Editing a minibinder against anti-lipopolysaccharide factor 2

The target is anti-lipopolysaccharide factor 2 from Penaeus: MRPSVMITLLVLVLAAQCNAKKKGKLTKEVARHLLGHWTTKRVTFMGHSCKIEVEHRFSHWTVYHQCTFTCDHWPNITGKASSRCKLATAKESVRDFVDKAINSNLIRRIDVERWLEEQRNGSTTLT

The starting binder, 64 residues long, is: NLSPFEQNAIRTDAMFARILVRMPAKFAGQASVSKQEIIDAWAENGVPAKYDPARDEYELDPGN

Folding the sequences together gives this model.
């Protein structure tokens, strides 16, 4: 296989693996923040301990990742996602959790917005 | 700056993209590919795999 063909295929495959889904603004920002601050298997969301678990599954020439995002404070909600891109799948599992929690009235959209604003401003006066 | 998780996830995605290009090319011209050939091809690319007959799927070893 010619080197130029190999490079082109690598670019196309990588782009296809990580194609962006249609995005909700609030949940995207939550996912970006949580994954950007994740140094271990646990992360803090709205003052509560949460985790992402990743599994790898594959068949023949495909790989896909299955991610779950859970928080100890909200045991009845599981954020789930599955795709060929590990990073996007992890983000989507967080977004799925937040959507479910808001839709179930366990958290309010405005409380999530306030929490994000506090994280960006570095506010510690209200903790 | 990217977190340790984000760095690892990006590297993982780049690795699988390379494998997805290499594996089909390796078997170009074969009429069929056995389960053991698939396992061996993943192993050549640094991904230890096993077949789960109960699910008819492949699994990675724990820890990757």
């Amino acid at each position: 296989m010619r080197p130029s063909v190999m490079i082109t295929l690598l670019v196309l495959v990588l782009a296809a693996q990580c194609n962006a889904k249609k995005k909700g603004k609030l949940t995207k920002e939550v996912a970006r923040h949580l994954l950007g601050h994740w140094t271990t298997k646990r992360v803090t969301f709205m003052g509560h301990s949460c985790k992402i678990e990743v599994e790898h599954r594959f068949s023949h020439w495909t790989v896909y990742h299955q991610c779950t995002f859970t928080c100890d404070h909200w045991p009845n909600i599981t954020g789930k996602a599955s795709s060929r891109c590990k990073l996007a799948t992890a983000k989507e599992s967080v977004r799925d959790f937040v959507d479910k929690a808001i839709n179930s009235n366990l958290i309010r959209r405005i409380d999530v917005e306030r929490w994000l604003e506090e994280q960006r401003n570095g506010s510690t006066t209200l903790t | 700056n990217l977190s340790p998780f984000e760095q690892n996830a990006i590297r993982t995605d780049a690795m699988f993209a390379r494998i997805l290009v290499r594996m089909p090319a390796k078997f170009a011209g074969q009429a069929s590919v056995s389960k053991q050939e698939i396992i061996d091809a993943w192993a050549e690319n640094g991904v230890p795999a096993k077949y789960d007959p109960a699910r008819d799927e492949y699994e990675l070893d724990p820890g990757n």

All structures and outcomes here are computed predictions, not laboratory measurements.

For predicted binding, is the binder mutant F5Q, F16Q, A25M an upgrade or a downgrade?

Result: A downgrade, so the starting design remains the running best. In its first helix, F5 lies against target L35, W38, K86 and A90, and F16 against target V63 and H65, while A25 has no lasting partner. The mutant cannot be placed reliably, perhaps because polar glutamines cover these patches less well than aromatic rings.

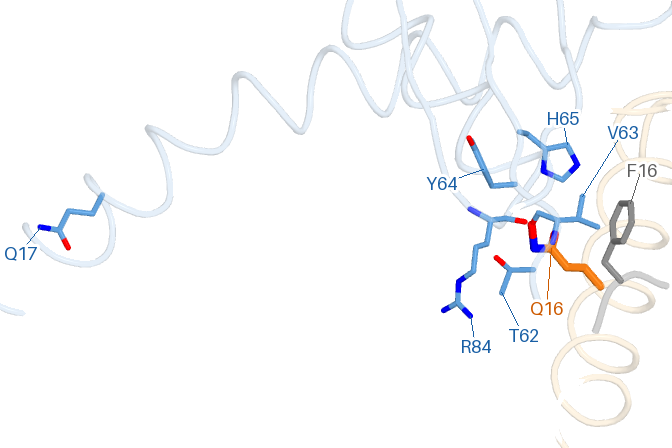
F16Q near target V63, H65 and R84, with the old side chain gray, the new one orange and target residues blue. Throughout, dashed lines are the polar contacts of just the one model drawn; the text follows the consensus of the predictions, so the two can differ.

Does S3Y, P4F, D13W sacrifice predicted binding strength?

Result: Yes, strength is sacrificed, and the binding position becomes uncertain. Binder S3, just before the first helix, hydrogen-bonds to the backbone of target L35, P4 touches target T39, and D13 bonds to the backbone of target K86 and L87. Bulky rings may not fit these close approaches.

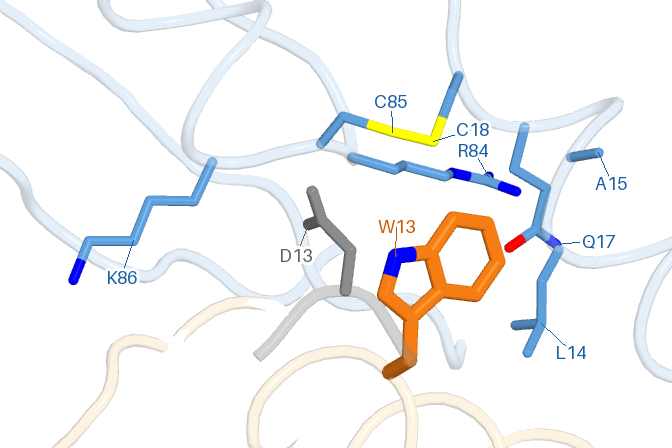
D13W with target R84, C85 and K86.

Does E6K, A17Y compromise predicted recognition of the target?

Result: Yes, recognition is compromised. Binder E6 rests against target L35, while A17, further along the helix, has no regular contact. The mutant has no dependable placement, and the old contacts do not say why.

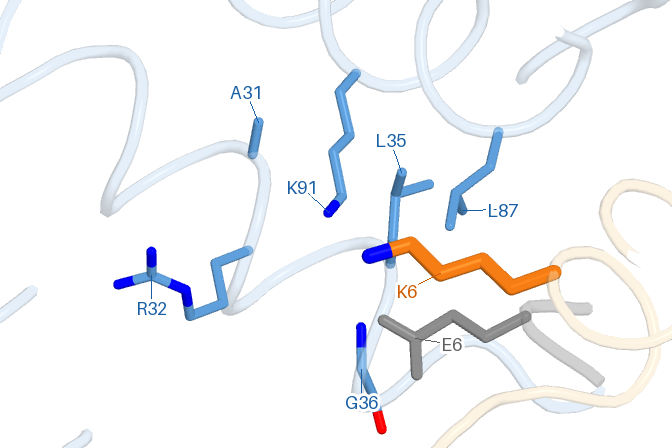
E6K overlaid on the earlier pose, near target R32, L35 and L87.

Is F5Y, E6F, P24K a predicted upgrade or downgrade for binding?

Result: A large upgrade, and the new running best. Binder Y5 keeps the old ring's partners and adds target L87, F6 trades target L35 for L87, and K24 touches target W61 as proline did. Elsewhere, binder D13 gains a hydrogen bond to target H65, and binder L20 and I38 shift onto target F58. Better hydrophobic coverage may help, but no edit can be credited alone.

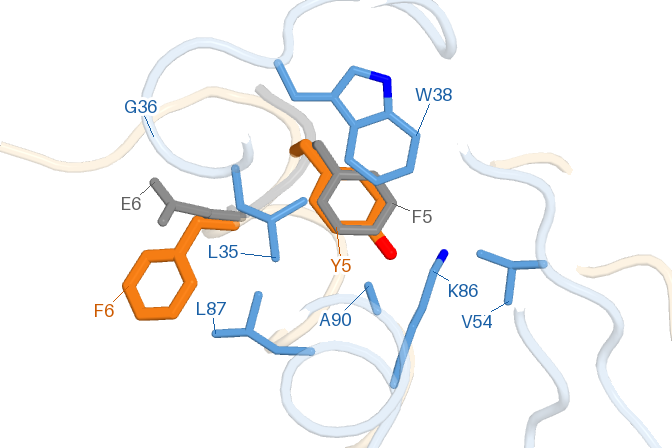
F5Y and E6F with target L35, W38, K86, L87 and A90.

Is predicted binding strength sacrificed by F6E, M23K, E59D?

Result: Yes, heavily, and no trustworthy complex emerges. Binder F6 had touched target L87, M23 had touched target W61, and E59, on the second strand, sat near the similarly charged target E55. Charged lysine may be a poor substitute for methionine beside the tryptophan, though the edits cannot be separated.

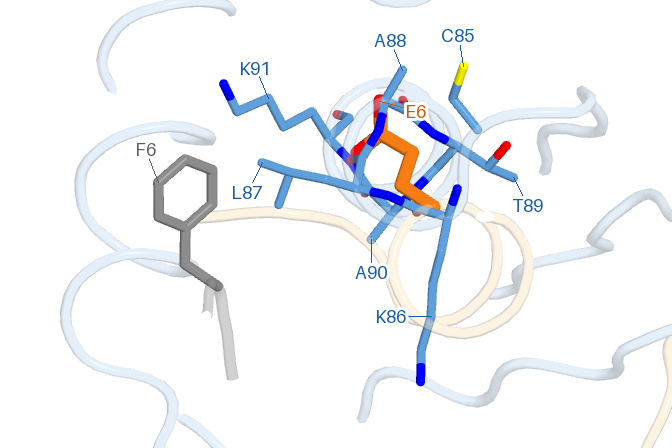
F6E overlaid on the earlier pose, near target K86 and L87.

Is predicted recognition compromised by F16Y, F27M, D56P?

Result: Yes, severely, with the binder's placement left unresolved. Binder F16 had met target H56, V63 and H65, F27 had met target W61, and D56 only grazed target S59. An added hydroxyl, a lost ring or a proline disrupting the second strand could each be responsible.

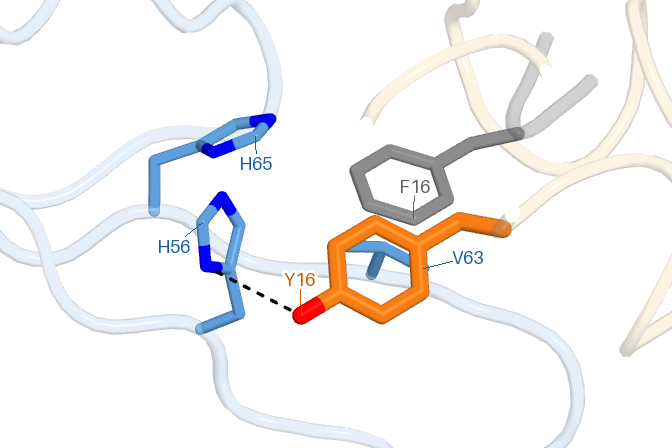
F16Y with target H56, V63 and H65.

For predicted binding, is P4L, E59K an upgrade or a downgrade?

Result: Neither; a sideways move, and the running best stands. Binder position 4 only brushes target T39 with either side chain. Binder K59 replaces a like-charge encounter with a salt bridge to target E55, yet this attractive pairing brings no clear gain.

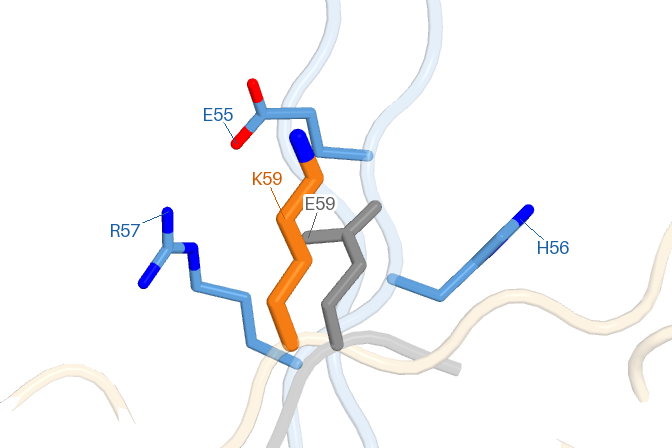
E59K with target E55, H56 and R57.

Does T12A, D13M, K24E sacrifice modelled binding strength?

Result: Yes, a great deal, and the mutant finds no convincing position. Binder T12 had touched target K86, and K24 target W61. Methionine cannot reproduce the hydrogen bonds from binder D13 to target H65 and the K86 backbone, a plausible part of the loss.

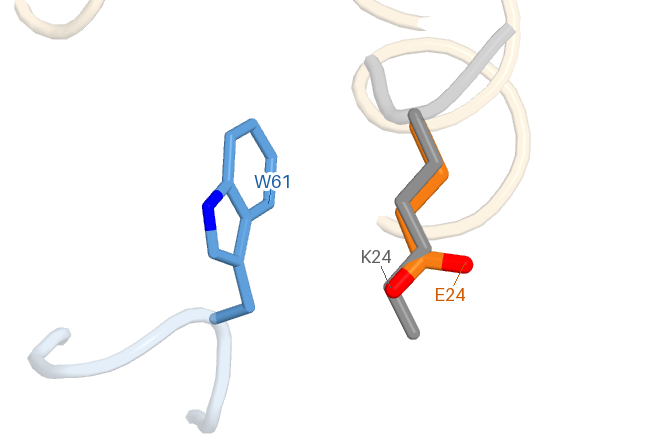
K24E overlaid on the earlier pose, beside target W61.

Does Y5W, D13S, R55K compromise modelled recognition?

Result: Yes, badly, leaving no reliable structure. Tryptophan may crowd the site that binder Y5 fills between target L35, W38 and L87, and serine lacks the charge and reach of D13. Binder R55, in a loop, had hydrogen-bonded to target Q66, which lysine may not manage.

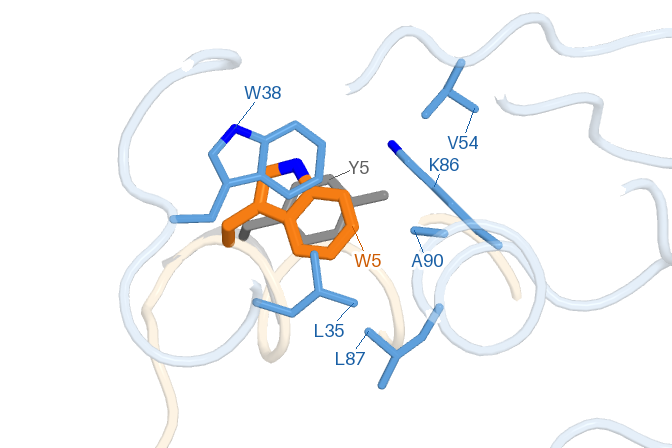
Y5W overlaid on the earlier pose, among target L35, W38, L87 and A90.

Is Y5F, K24R, E59D an upgrade or a downgrade in predicted binding?

Result: An upgrade, and it becomes the running best. Binder F5 keeps the hydrophobic partners of Y5 but loses target K86. Binder R24 stays against target W61 and adds a hydrogen bond to its backbone, while D59 forms a salt bridge with target R57 where E59 had faced target E55. These polar links may together explain the gain.

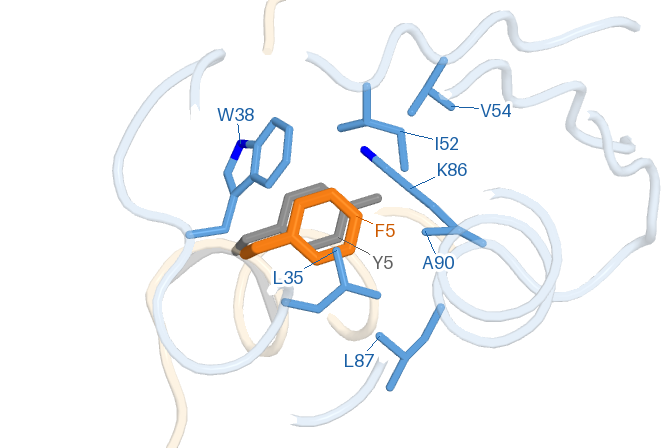
Y5F with target L35, W38, K86, L87 and A90.

Does S3N, T12D, F16N sacrifice expected binding strength?

Result: Yes, by a wide margin. Binder N3 moves its hydrogen bond from the backbone of target L35 to that of G36. Binder D12 gains a salt bridge to target K86, but binder N8 loses its bond there. The small, polar N16 keeps only target V63, giving up H56 and H65, and this lost coverage may outweigh the new charge pair.

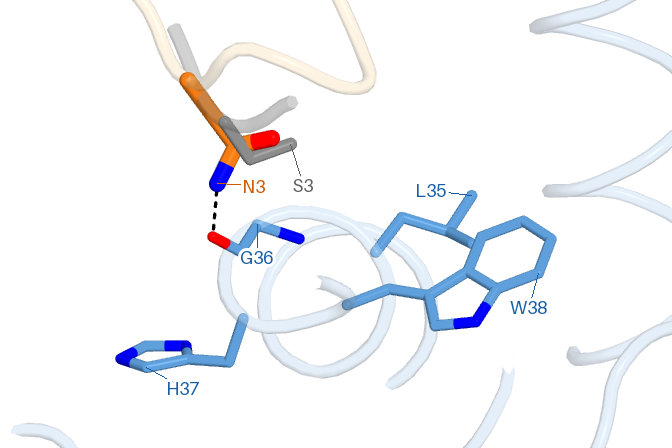
S3N with target L35, G36, H37 and W38.

Does I38L, E57K compromise expected recognition?

Result: No, recognition is essentially unaffected, and the running best stays. In the second helix, binder L38 keeps target F58 and adds W61. On the second strand, binder K57 loses glutamate's salt bridge to target R57 and hydrogen bond to target Y64. Either those links matter little or the leucine compensates.

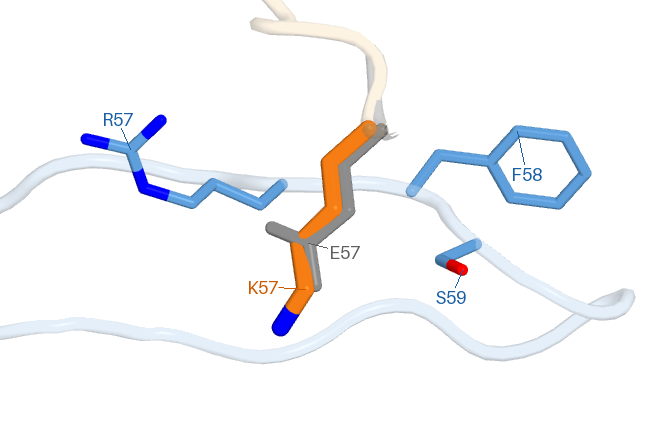
E57K near target R57, F58 and S59, with the old binder laid onto the new pose.

For modelled binding, is I19T, W42F, Y58F an upgrade or a downgrade?

Result: Neither, so the edits are not kept. Binder position 19 has no regular partner before or after, and F42, in the second helix, keeps target F58 but loses V63. Binder position 58 retains its backbone hydrogen bond and contact with target F58, suggesting that the tyrosine hydroxyl is dispensable.

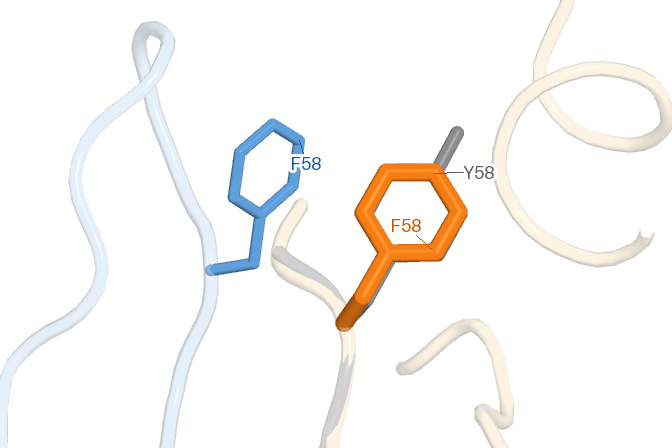
Binder Y58F beside target F58.

Is modelled binding strength sacrificed by F6K, R24Q, E57Q?

Result: No, strength is about preserved, and the running best is unchanged. Binder K6 keeps target L87 but loses L35 and G36, and Q24 touches target W61 without the backbone bond. Binder Q57 still bonds to target Y64, but the salt bridges from binder positions 52 and 57 to target R57 disappear. These links appear dispensable here.

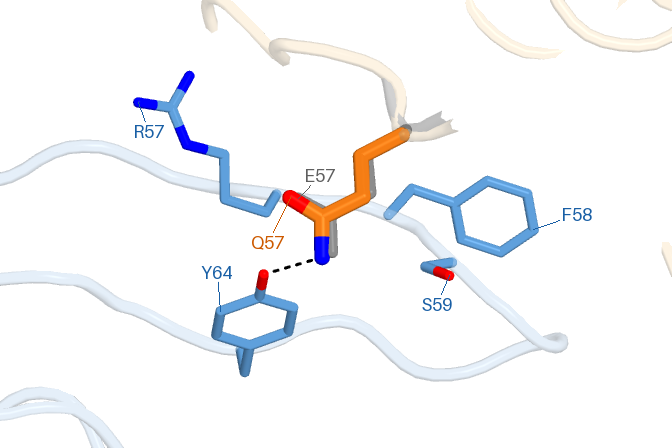
E57Q with target R57, S59 and Y64.

Is modelled recognition compromised by F6Y, F27Q?

Result: Yes, greatly, and the binder can no longer be placed with confidence. Binder F6 had touched target L35, G36 and L87, and F27 target W61. Since position 6 has just accepted lysine, losing the ring beside the tryptophan is the likelier cause, though unproven.

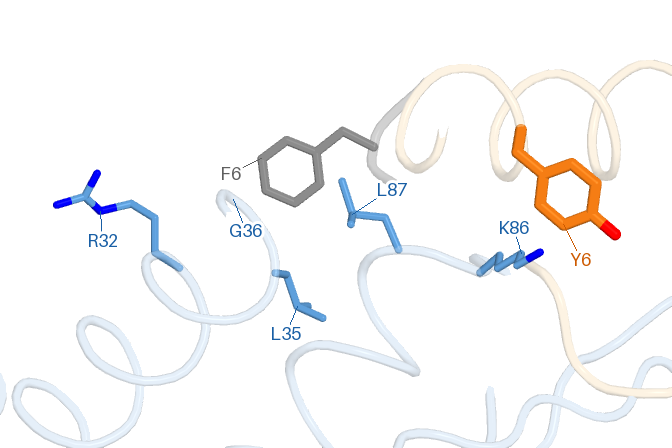
F6Y overlaid on the earlier pose, near target L35, G36 and L87.

Is F6E, W42F a predicted upgrade or downgrade for binding?

Result: An upgrade, and both edits join the running best. Binder E6 keeps target L35 and L87 but loses G36, while F42 keeps target F58 but loses V63. These contacts do not explain the gain. F6E earlier appeared in a much poorer mutant and W42F in a neutral one, so the accompanying residues evidently matter.

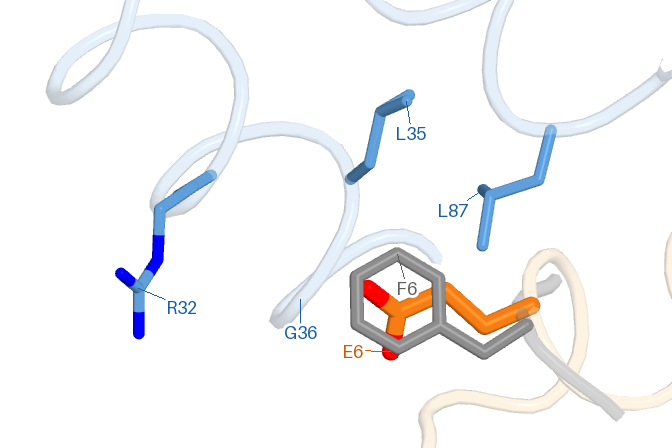
F6E with target R32, L35, G36 and L87.

Does L20V, D56A, L60A sacrifice predicted binding strength?

Result: No, strength is roughly preserved, and the edits are not kept. Binder V20 only skims target F58 and V63, where leucine sat firmly, and A56 loses a faint touch on target S59. Binder A60 gives up leucine's contacts with target H56, R57, F58 and V63 but keeps its backbone hydrogen bond to H56. That bond, and binder M23 reaching target F58, may cushion the losses.

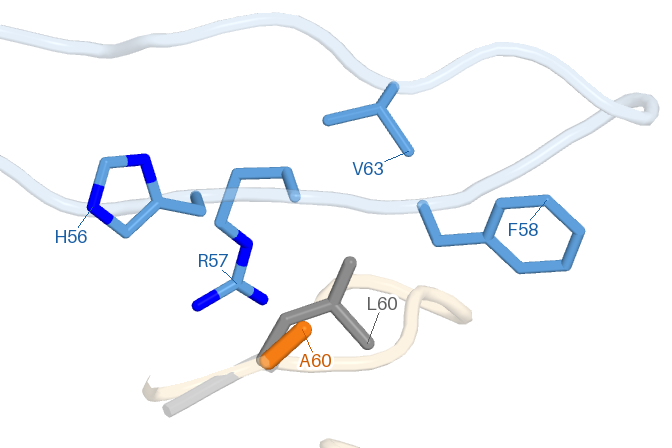
L60A with target H56, R57, F58 and V63.

The best design overall is the one reached with F6E and W42F, predicted to bind far better than the start. Positions 5 and 6 have reverted, leaving P24R, W42F and E59D as the net edits: NLSPFEQNAIRTDAMFARILVRMRAKFAGQASVSKQEIIDAFAENGVPAKYDPARDEYDLDPGN

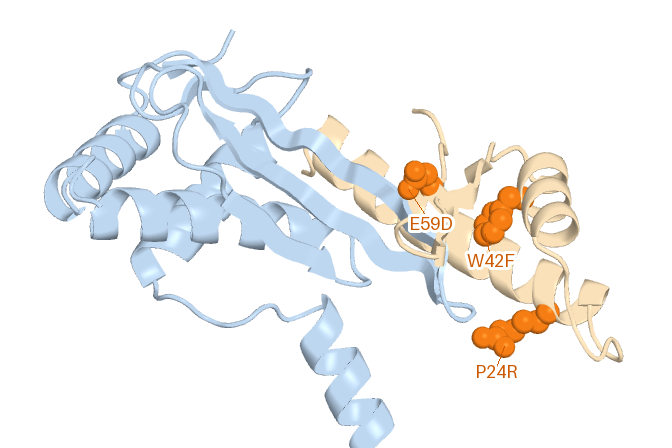
The final complex, target pale blue and binder pale orange, with side chains that differ from the start as orange spheres.

The predictions favor a first helix with phenylalanine or tyrosine at binder position 5, against target L35 and W38, aspartate at 13, bonding to target H65 and the K86 backbone, and phenylalanine at 16, over target V63. Around target W61, they favor hydrophobic M23 and F27 on the binder, with arginine at 24, although glutamine there is tolerated.

They also favor hydrophobic binder residues at 20, 38 and 42 around target F58, and backbone pairing of binder positions 58 and 60 with target F58 and H56. Acidic binder residues at 52, 57 and 59 suit target R57, but each of those salt bridges can be lost with little predicted change, and binder position 6 accepts varied side chains.

The edits to avoid are replacements of binder D13, F16, M23 or F27, and glutamine or tryptophan at position 5. Every mutant carrying one is predicted to bind worse, though each carries other edits too.